# Fitting a helical minibinder to a zinc-ribbon protein

An arginine projects from a helix at the site studied here, bringing a positive charge to a surface that also offers hydrophobic and acidic side chains. The target is a zinc-ribbon domain-containing protein from *Clavibacter michiganensis*, possibly just one domain of it, and the binder has 72 residues and three helices.

Target sequence: MPEPVDAWWARRRWSRGLDVPYPVGAYREAWASFPVLIRQYHPDLNRGITLTQVPPAADVLLTWQCDVGHVFVATPEEQRRRPGRERRRSSWCPDVLLYKSGLALVGESGVPRWCRV

Starting binder: GAAAREAQRERILRLLLAYYRRRLRRRMAEHPGGISPEQRARYEEEFELFKEVQKDNVDDIPPARLRLIARQ

This is the structural model for those sequences.
């Protein structure tokens, strides 16, 4: 079960500040091949946590903004698996994908996470 | 032409960066006592990542994203 970002981050701050295992920039190269995901991620939606502090394989629920402006929740893996993640998908949105593909997002995680406008 | 295309790319990039910076400033303003210098430095580092990545991908910004940032 993926963790909410607050709980995920709290577990990683278990030392007196010297053991922040994920400094800003730590995963810069790992995220660089996903410009669409970088565009959809906002630290202000995620308690000020920057994307490059999060490993792309992390089992954490992050909040994203689709290209039409809908806010939705997904893990890094769910986002990396979606069609067009490296391409221009001007209308990409979990609600649109579910409509056109019939529950594709449900099948990816087993738990649907819908856009909330 | 090539000059017009480059000018358009620069305009798009400028709008994207302004949008992203406005969102970062909005978050900072919501803190009652402001943000610490450390937090501010973290936001500035993330902004530089955004700028670096988007400079190489301006041609792939979807029209819906451009309309979104224009509304802001």

All structures and binding effects here come from computation, not experiment. Each trial mutates the incumbent, the best binder so far, and is compared with it. Mutated residues always belong to the binder.

## 1. What does Asp60Tyr + Pro62Asp do to the loop before helix 3?

Asp60 grazes the target's Arg39 and Arg88, while Pro62 rests on its Arg39 and Asp67. The variant ranks far worse, with no reliable binding pose. Replacing a rigid proline with an acid near the target's Asp67 may both loosen the loop and repel it.

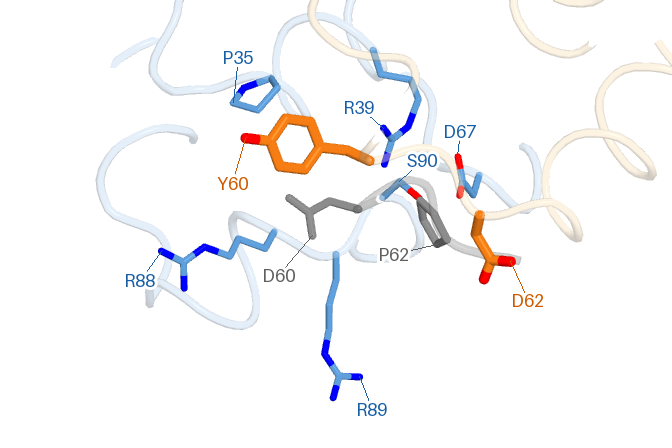
Pro62Asp and Asp60Tyr near the target's Arg39, Asp67 and Arg88, with old side chains gray, new ones orange and target residues blue. The close-ups each come from a single predicted structure, whose polar contacts are dashed; the discussion ignores those that don't recur across predictions.

## 2. How does helix 2 respond to Glu46Asp + Leu49Pro + Phe50Leu?

Glu46 touches the target's Thr50, Leu49 its Arg28 and Thr52, and Phe50 its Ile38. Predicted binding weakens sharply, and the pose becomes uncertain. Proline is the natural suspect because it breaks helical hydrogen bonding, though all three mutations could contribute.

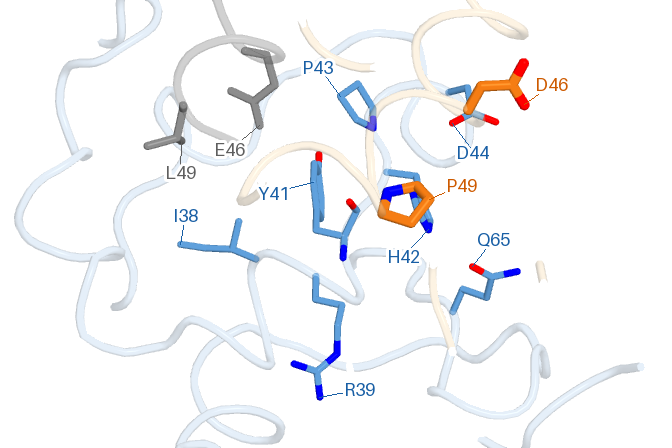
Glu46Asp and Leu49Pro, overlaid on the incumbent's pose, with the target's Ile38, Tyr41 and Pro43.

## 3. What comes of Tyr43Thr + Ala64His?

Tyr43 in helix 2 lies against the target's Gly48, and Ala64 in helix 3 against its Val68. This pair ranks much worse and cannot be placed with confidence. Threonine may be too short to replace the ring, or histidine too bulky to replace alanine.

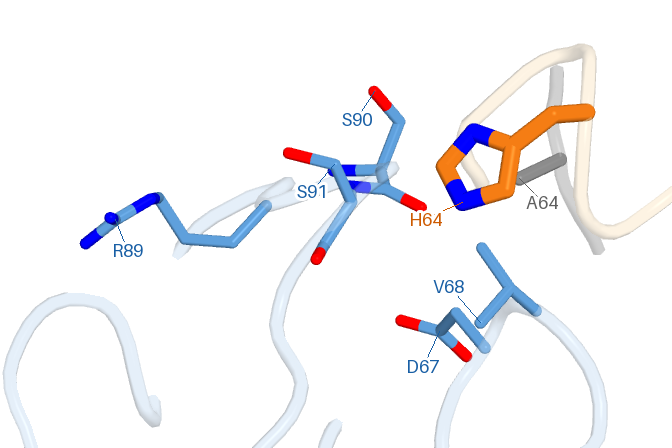
Ala64His, overlaid on the incumbent's pose, near the target's Asp67 and Val68.

## 4. How does helix 1 take Tyr20Trp + Arg23Ser?

Tyr20 contacts the target's Pro43. Arg23 leans on the target's His42, forms a salt bridge with its Asp44 and hydrogen-bonds to its Gln65. The mutations are predicted to weaken binding, leaving no dependable pose. Serine has neither the reach nor the charge for that bridge.

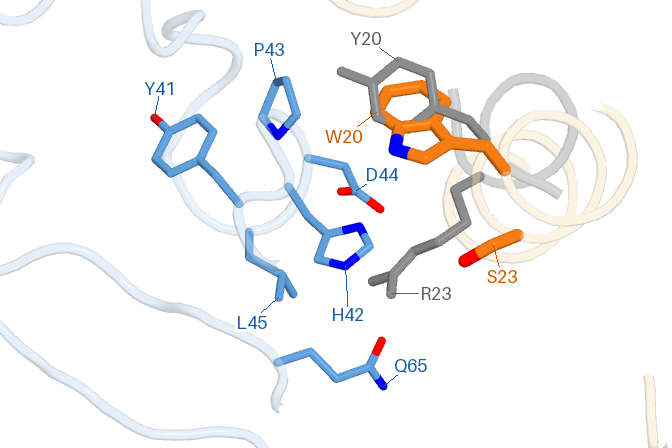
Arg23Ser and Tyr20Trp beside the target's His42, Pro43 and Asp44.

## 5. What happens with Arg65Gln?

Arg65 in helix 3 makes a salt bridge to the target's Asp67 and hydrogen bonds to its Gln65 and Cys66, but sits near its like-charged Arg39. The variant ranks far worse and lacks a convincing pose. In this design, the arginine's bonds apparently outweigh the repulsion.

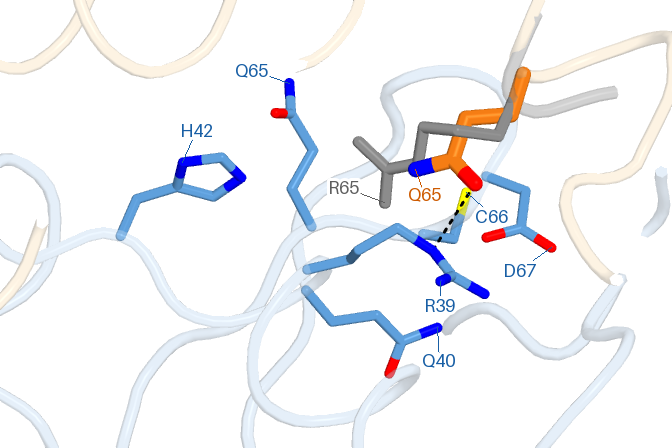
Arg65Gln among the target's Arg39, Gln65, Cys66 and Asp67.

## 6. And with Arg23Leu?

Arg23 in helix 1 reaches the target's His42, Asp44 and Gln65. Leucine ranks worse, with no trustworthy pose. It offers packing but no charge or hydrogen bonds, suggesting that the polar tip matters here.

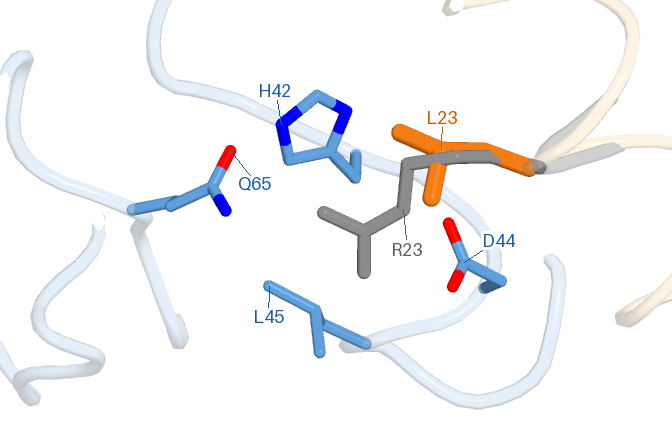
Arg23Leu, overlaid on the incumbent's pose, near the target's His42, Asp44 and Gln65.

## 7. Where does Tyr43Phe + Leu49Asn lead?

On helix 2, Tyr43 meets the target's Gly48, and Leu49 its Arg28 and Thr52. The result is a much worse ranking and an unresolved pose. Position 43 loses only a hydroxyl, so swapping hydrophobic leucine for a small polar amide seems the likelier cause.

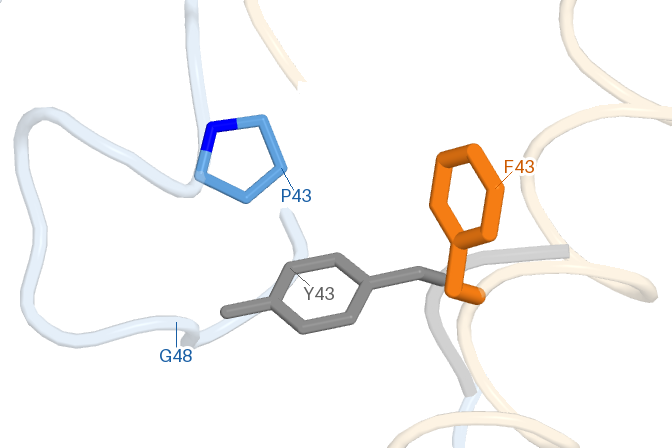
Tyr43Phe, overlaid on the incumbent's pose, by the target's Pro43 and Gly48.

## 8. What about Glu46Gln + Leu49Phe?

Glu46 lies on the target's Thr50, a helical turn from where Leu49 meets its Arg28 and Thr52. The pair is predicted to strengthen binding greatly and becomes the incumbent.

Gln46 still touches Thr50. Phe49 keeps leucine's partners and adds the target's Trp31, Ala32 and Ile38, so the ring probably fills a hydrophobic pocket that leucine left partly empty. The binder's Arg65 also no longer has its close like-charge encounter with the target's Arg39. Neither mutation is tested alone.

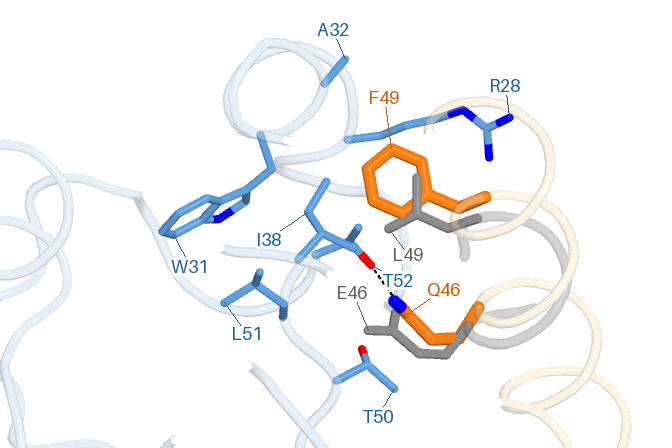
Leu49Phe and Glu46Gln with the target's Arg28, Trp31, Ala32, Ile38, Thr50 and Thr52.

## 9. How does Arg23Glu + Phe50Trp + Asn57Met fare?

Arg23 pairs with the target's Asp44. In helix 2, Phe50 covers the target's Ile38 and Arg39, and Asn57 contacts its Pro35 and Arg39. The variant ranks far worse, and no clear pose emerges. Glutamate would face a like charge at Asp44, and the larger side chains may add crowding.

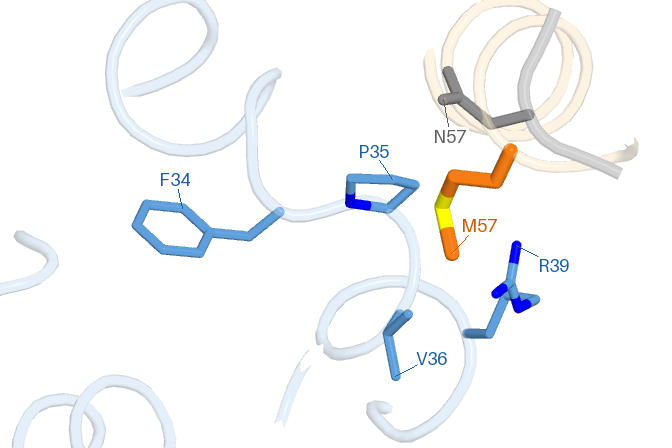
Asn57Met, overlaid on the incumbent's pose, near the target's Pro35 and Arg39.

## 10. What is the effect of Gln54Met + Arg65Gln?

Gln54 in helix 2 hydrogen-bonds to the target's Arg39 and Pro35 backbone, while Arg65 bridges to its Asp67. Predicted binding weakens. Met54 packs against both former partners without those hydrogen bonds. The binder's new Gln65 bonds to Arg39 but gives up the salt bridge. Either loss could account for the drop.

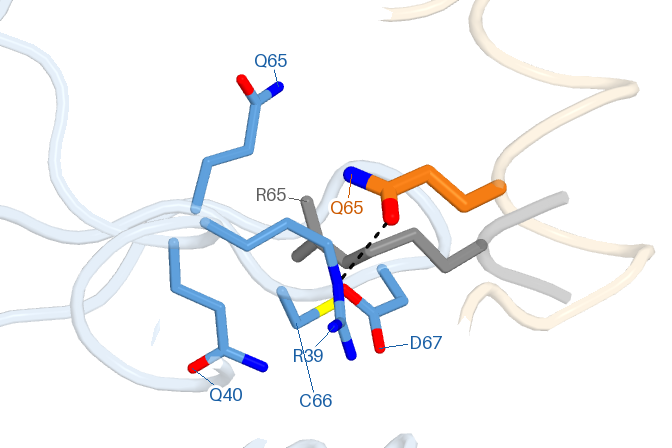
Arg65Gln near the target's Arg39, Gln65 and Asp67.

## 11. What follows from Glu45Asp + Ile61Val + Arg65Gln?

Glu45 in helix 2 touches the target's Val24, Ile61 in the loop touches its Arg39, and Arg65 pairs with its Asp67. The combination ranks better and is carried forward.

Asp45 gains a salt bridge to the target's Arg28 and hydrogen bonds to its Thr50 and Thr52. Val61 only brushes Arg39, and the binder's Gln65 bonds to the target's Asp67 and Ser90. Since both earlier variants with Arg65Gln lost ground, the shorter acid's polar network plausibly compensates, but it is not isolated.

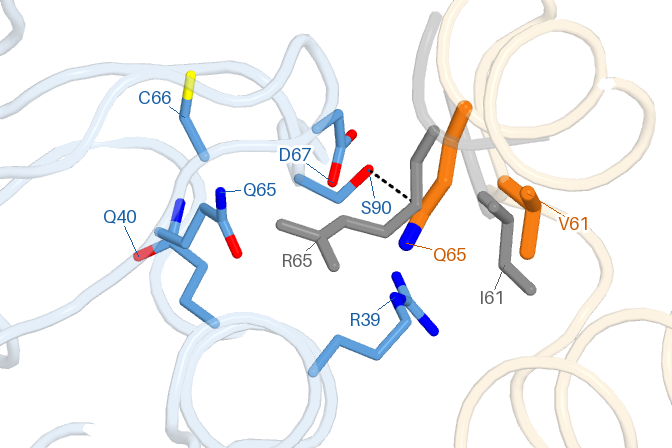
Arg65Gln and Ile61Val with the target's Arg39, Asp67 and Ser90.

## 12. What does Leu68Phe change?

Leu68 in helix 3 now just skims the target's Asp67 and Val68. Phenylalanine is predicted to strengthen binding, giving a new incumbent. It lies on the target's Val68 and Gly69, where glycine's lack of a side chain probably leaves room for a flat ring.

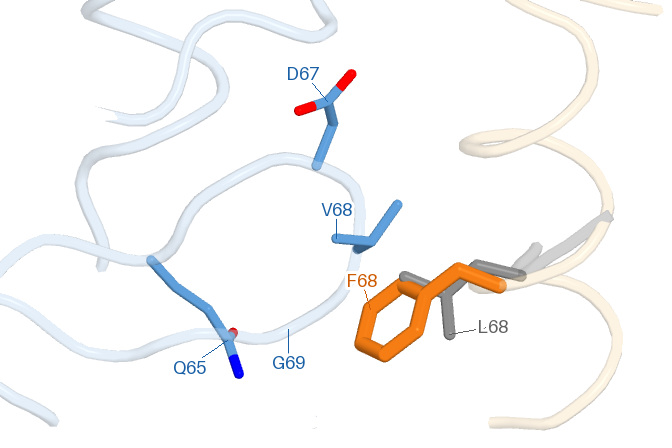
Leu68Phe beside the target's Asp67, Val68 and Gly69.

## 13. How does Leu16Met + Phe49Tyr compare?

Leu16 in helix 1 rests on the target's Arg39, and Phe49 occupies the pocket beside its Trp31. The pair ranks far worse. Met16 hardly reaches Arg39. Tyr49 hydrogen-bonds to the target's backbone at Arg28 and Ala32, but the binder's Asp45 loses its bond to the target's Thr50. Burying a hydroxyl may cost more than it returns, or may nudge helix 2 aside.

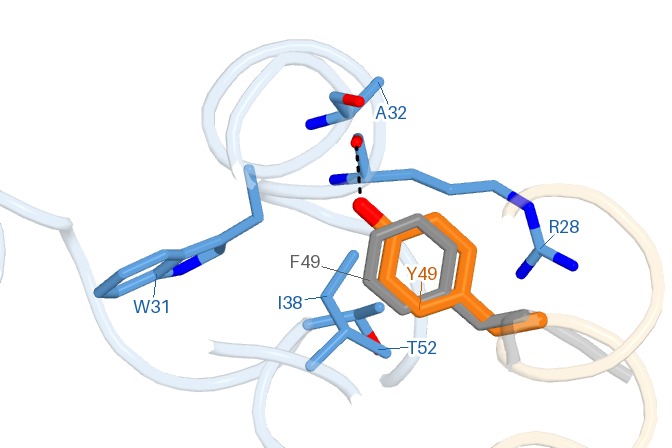
Phe49Tyr among the target's Arg28, Trp31, Ala32, Ile38 and Thr52.

## 14. What results from Arg42Tyr + Gln54Trp?

On helix 2, Arg42 lies along the target's Thr50 and Gln53, and Gln54 bonds to its Pro35 and Arg39. Binding is predicted to weaken considerably. Tyr42 shifts to the target's Val24, while Trp54 keeps the Pro35 bond but not the one to Arg39. The binder's Arg27 also loses its salt bridge to the target's Asp44, suggesting that the rings disturb the wider fit.

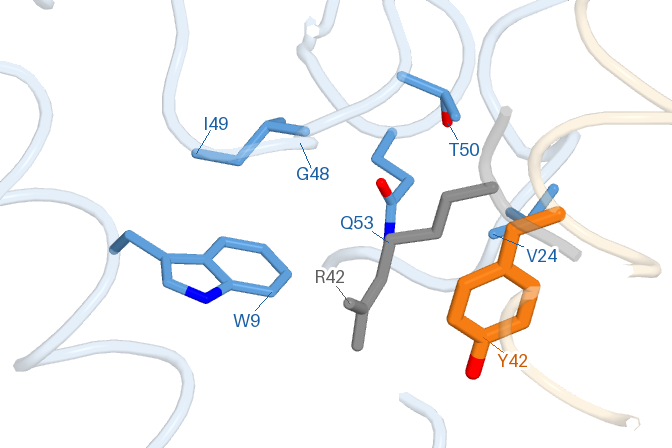
Arg42Tyr near the target's Val24, Thr50 and Gln53.

## 15. What does Val61Thr + Pro62Met + Gln65Leu bring?

Val61 grazes the target's Arg39, Pro62 lightly touches its Asp67, Ser90 and Ser91, and the binder's Gln65 rests on that same Asp67. The ranking is much worse. Thr61 and Leu65 barely reach Arg39, Met62 finds no stable partner, and the binder's Asp60 loses its salt bridge to Arg39. As in trial 1, removing proline may unsettle the loop.

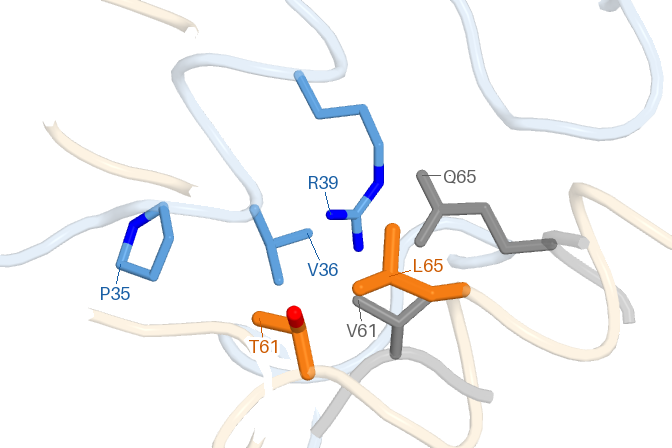
Val61Thr and Gln65Leu, with the old binder overlaid on the new pose, near the target's Pro35 and Arg39.

## 16. What about Arg42Ser + Gln65Tyr?

Arg42 contacts the target's Thr50 and Gln53, and the binder's Gln65 contacts the target's Asp67. This variant ranks worse. Tyr65 packs on the target's Arg39 and Asp67, while Ser42 trades arginine's partners for Val24. The binder's Asp45 and Gln46 both lose hydrogen bonds to Thr50, so Arg42 may help steady that network.

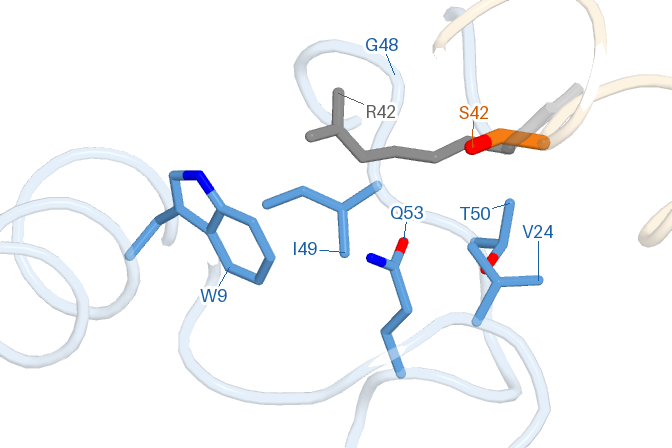
Arg42Ser near the target's Val24, Thr50 and Gln53.

## 17. What happens with Tyr19Asn + Phe49Gln + Gln54Tyr?

Tyr19 in helix 1 brushes the target's His42 and Gln65, Phe49 fills the pocket beside its Trp31, and Gln54 bonds to its Pro35 and Arg39. Predicted binding falls steeply, with no credible pose. A polar amide probably suits the pocket poorly, echoing trial 7, though the other mutations may share responsibility.

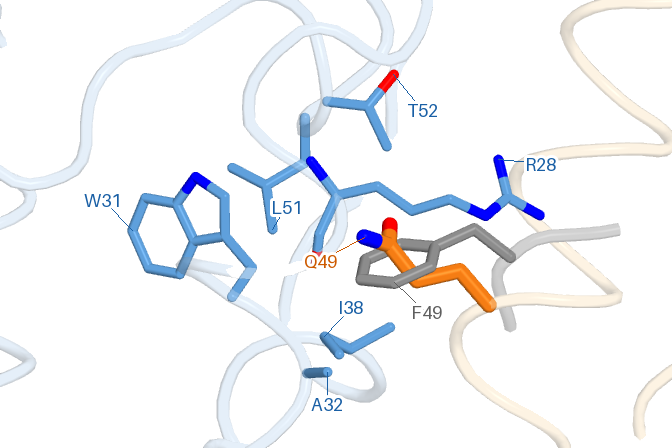
Phe49Gln, overlaid on the incumbent's pose, among the target's Arg28, Trp31, Ala32 and Ile38.

## 18. How does Tyr20Arg fare?

Tyr20 in helix 1 packs on the target's His42 and hydrogen-bonds to its Tyr41 backbone. The ranking is essentially unchanged, and the incumbent stays. Arg20 preserves both contacts and adds a bond to the target's Arg39 backbone, while the binder's Leu24 loses touch with the target's Pro43. Gains and losses may cancel.

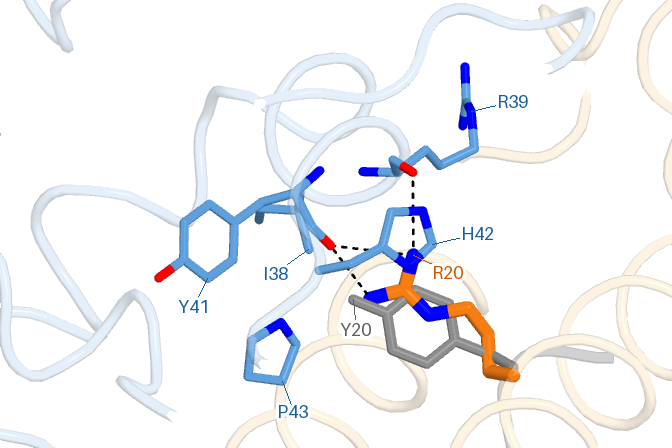
Tyr20Arg beside the target's Arg39, Tyr41 and His42.

## What does this target want from a binder?

The best design, from trial 12, carries Glu45Asp + Glu46Gln + Leu49Phe + Ile61Val + Arg65Gln + Leu68Phe. It ranks far better than the start, with a confidently predicted interface.

Final binder: GAAAREAQRERILRLLLAYYRRRLRRRMAEHPGGISPEQRARYEDQFEFFKEVQKDNVDDVPPAQLRFIARQ

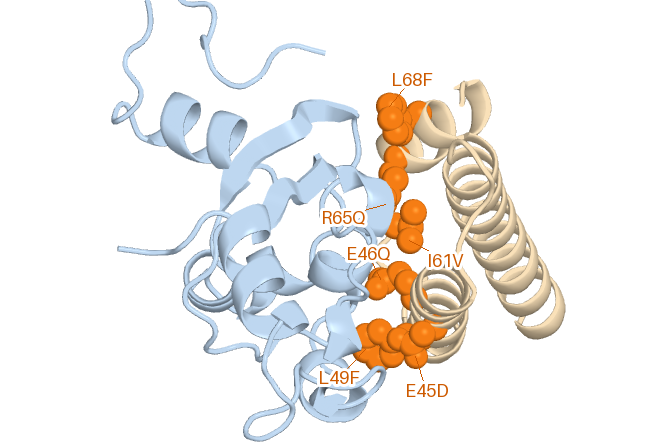
The final complex, with the target pale blue, the binder pale orange and mutated side chains as orange spheres.

The predictions favor a hydrophobic core on helix 2, with Phe49 in the pocket lined by the target's Trp31, Ala32 and Ile38, flanked by the binder's Phe50 and Val53. Around it they favor polar side chains of suitable reach: Asp45 for the target's Arg28, Thr50 and Thr52, Gln46 and a long Arg42 for its Thr50, and Gln54 and Asp60 for its Arg39.

On helix 1, they favor Arg23 and Arg27 facing the target's Asp44, with either tyrosine or arginine at position 20. On helix 3, they favor Phe68 over the target's Val68 and Gly69, while glutamine at 65 comes out ahead only alongside Asp45 and Val61.

The predictions argue against removing the positive charge at 23, putting proline or a polar group at 49, and replacing Arg42, Gln54 or Pro62. Apart from position 23, these cautions rest on combined mutations, so each is an inference.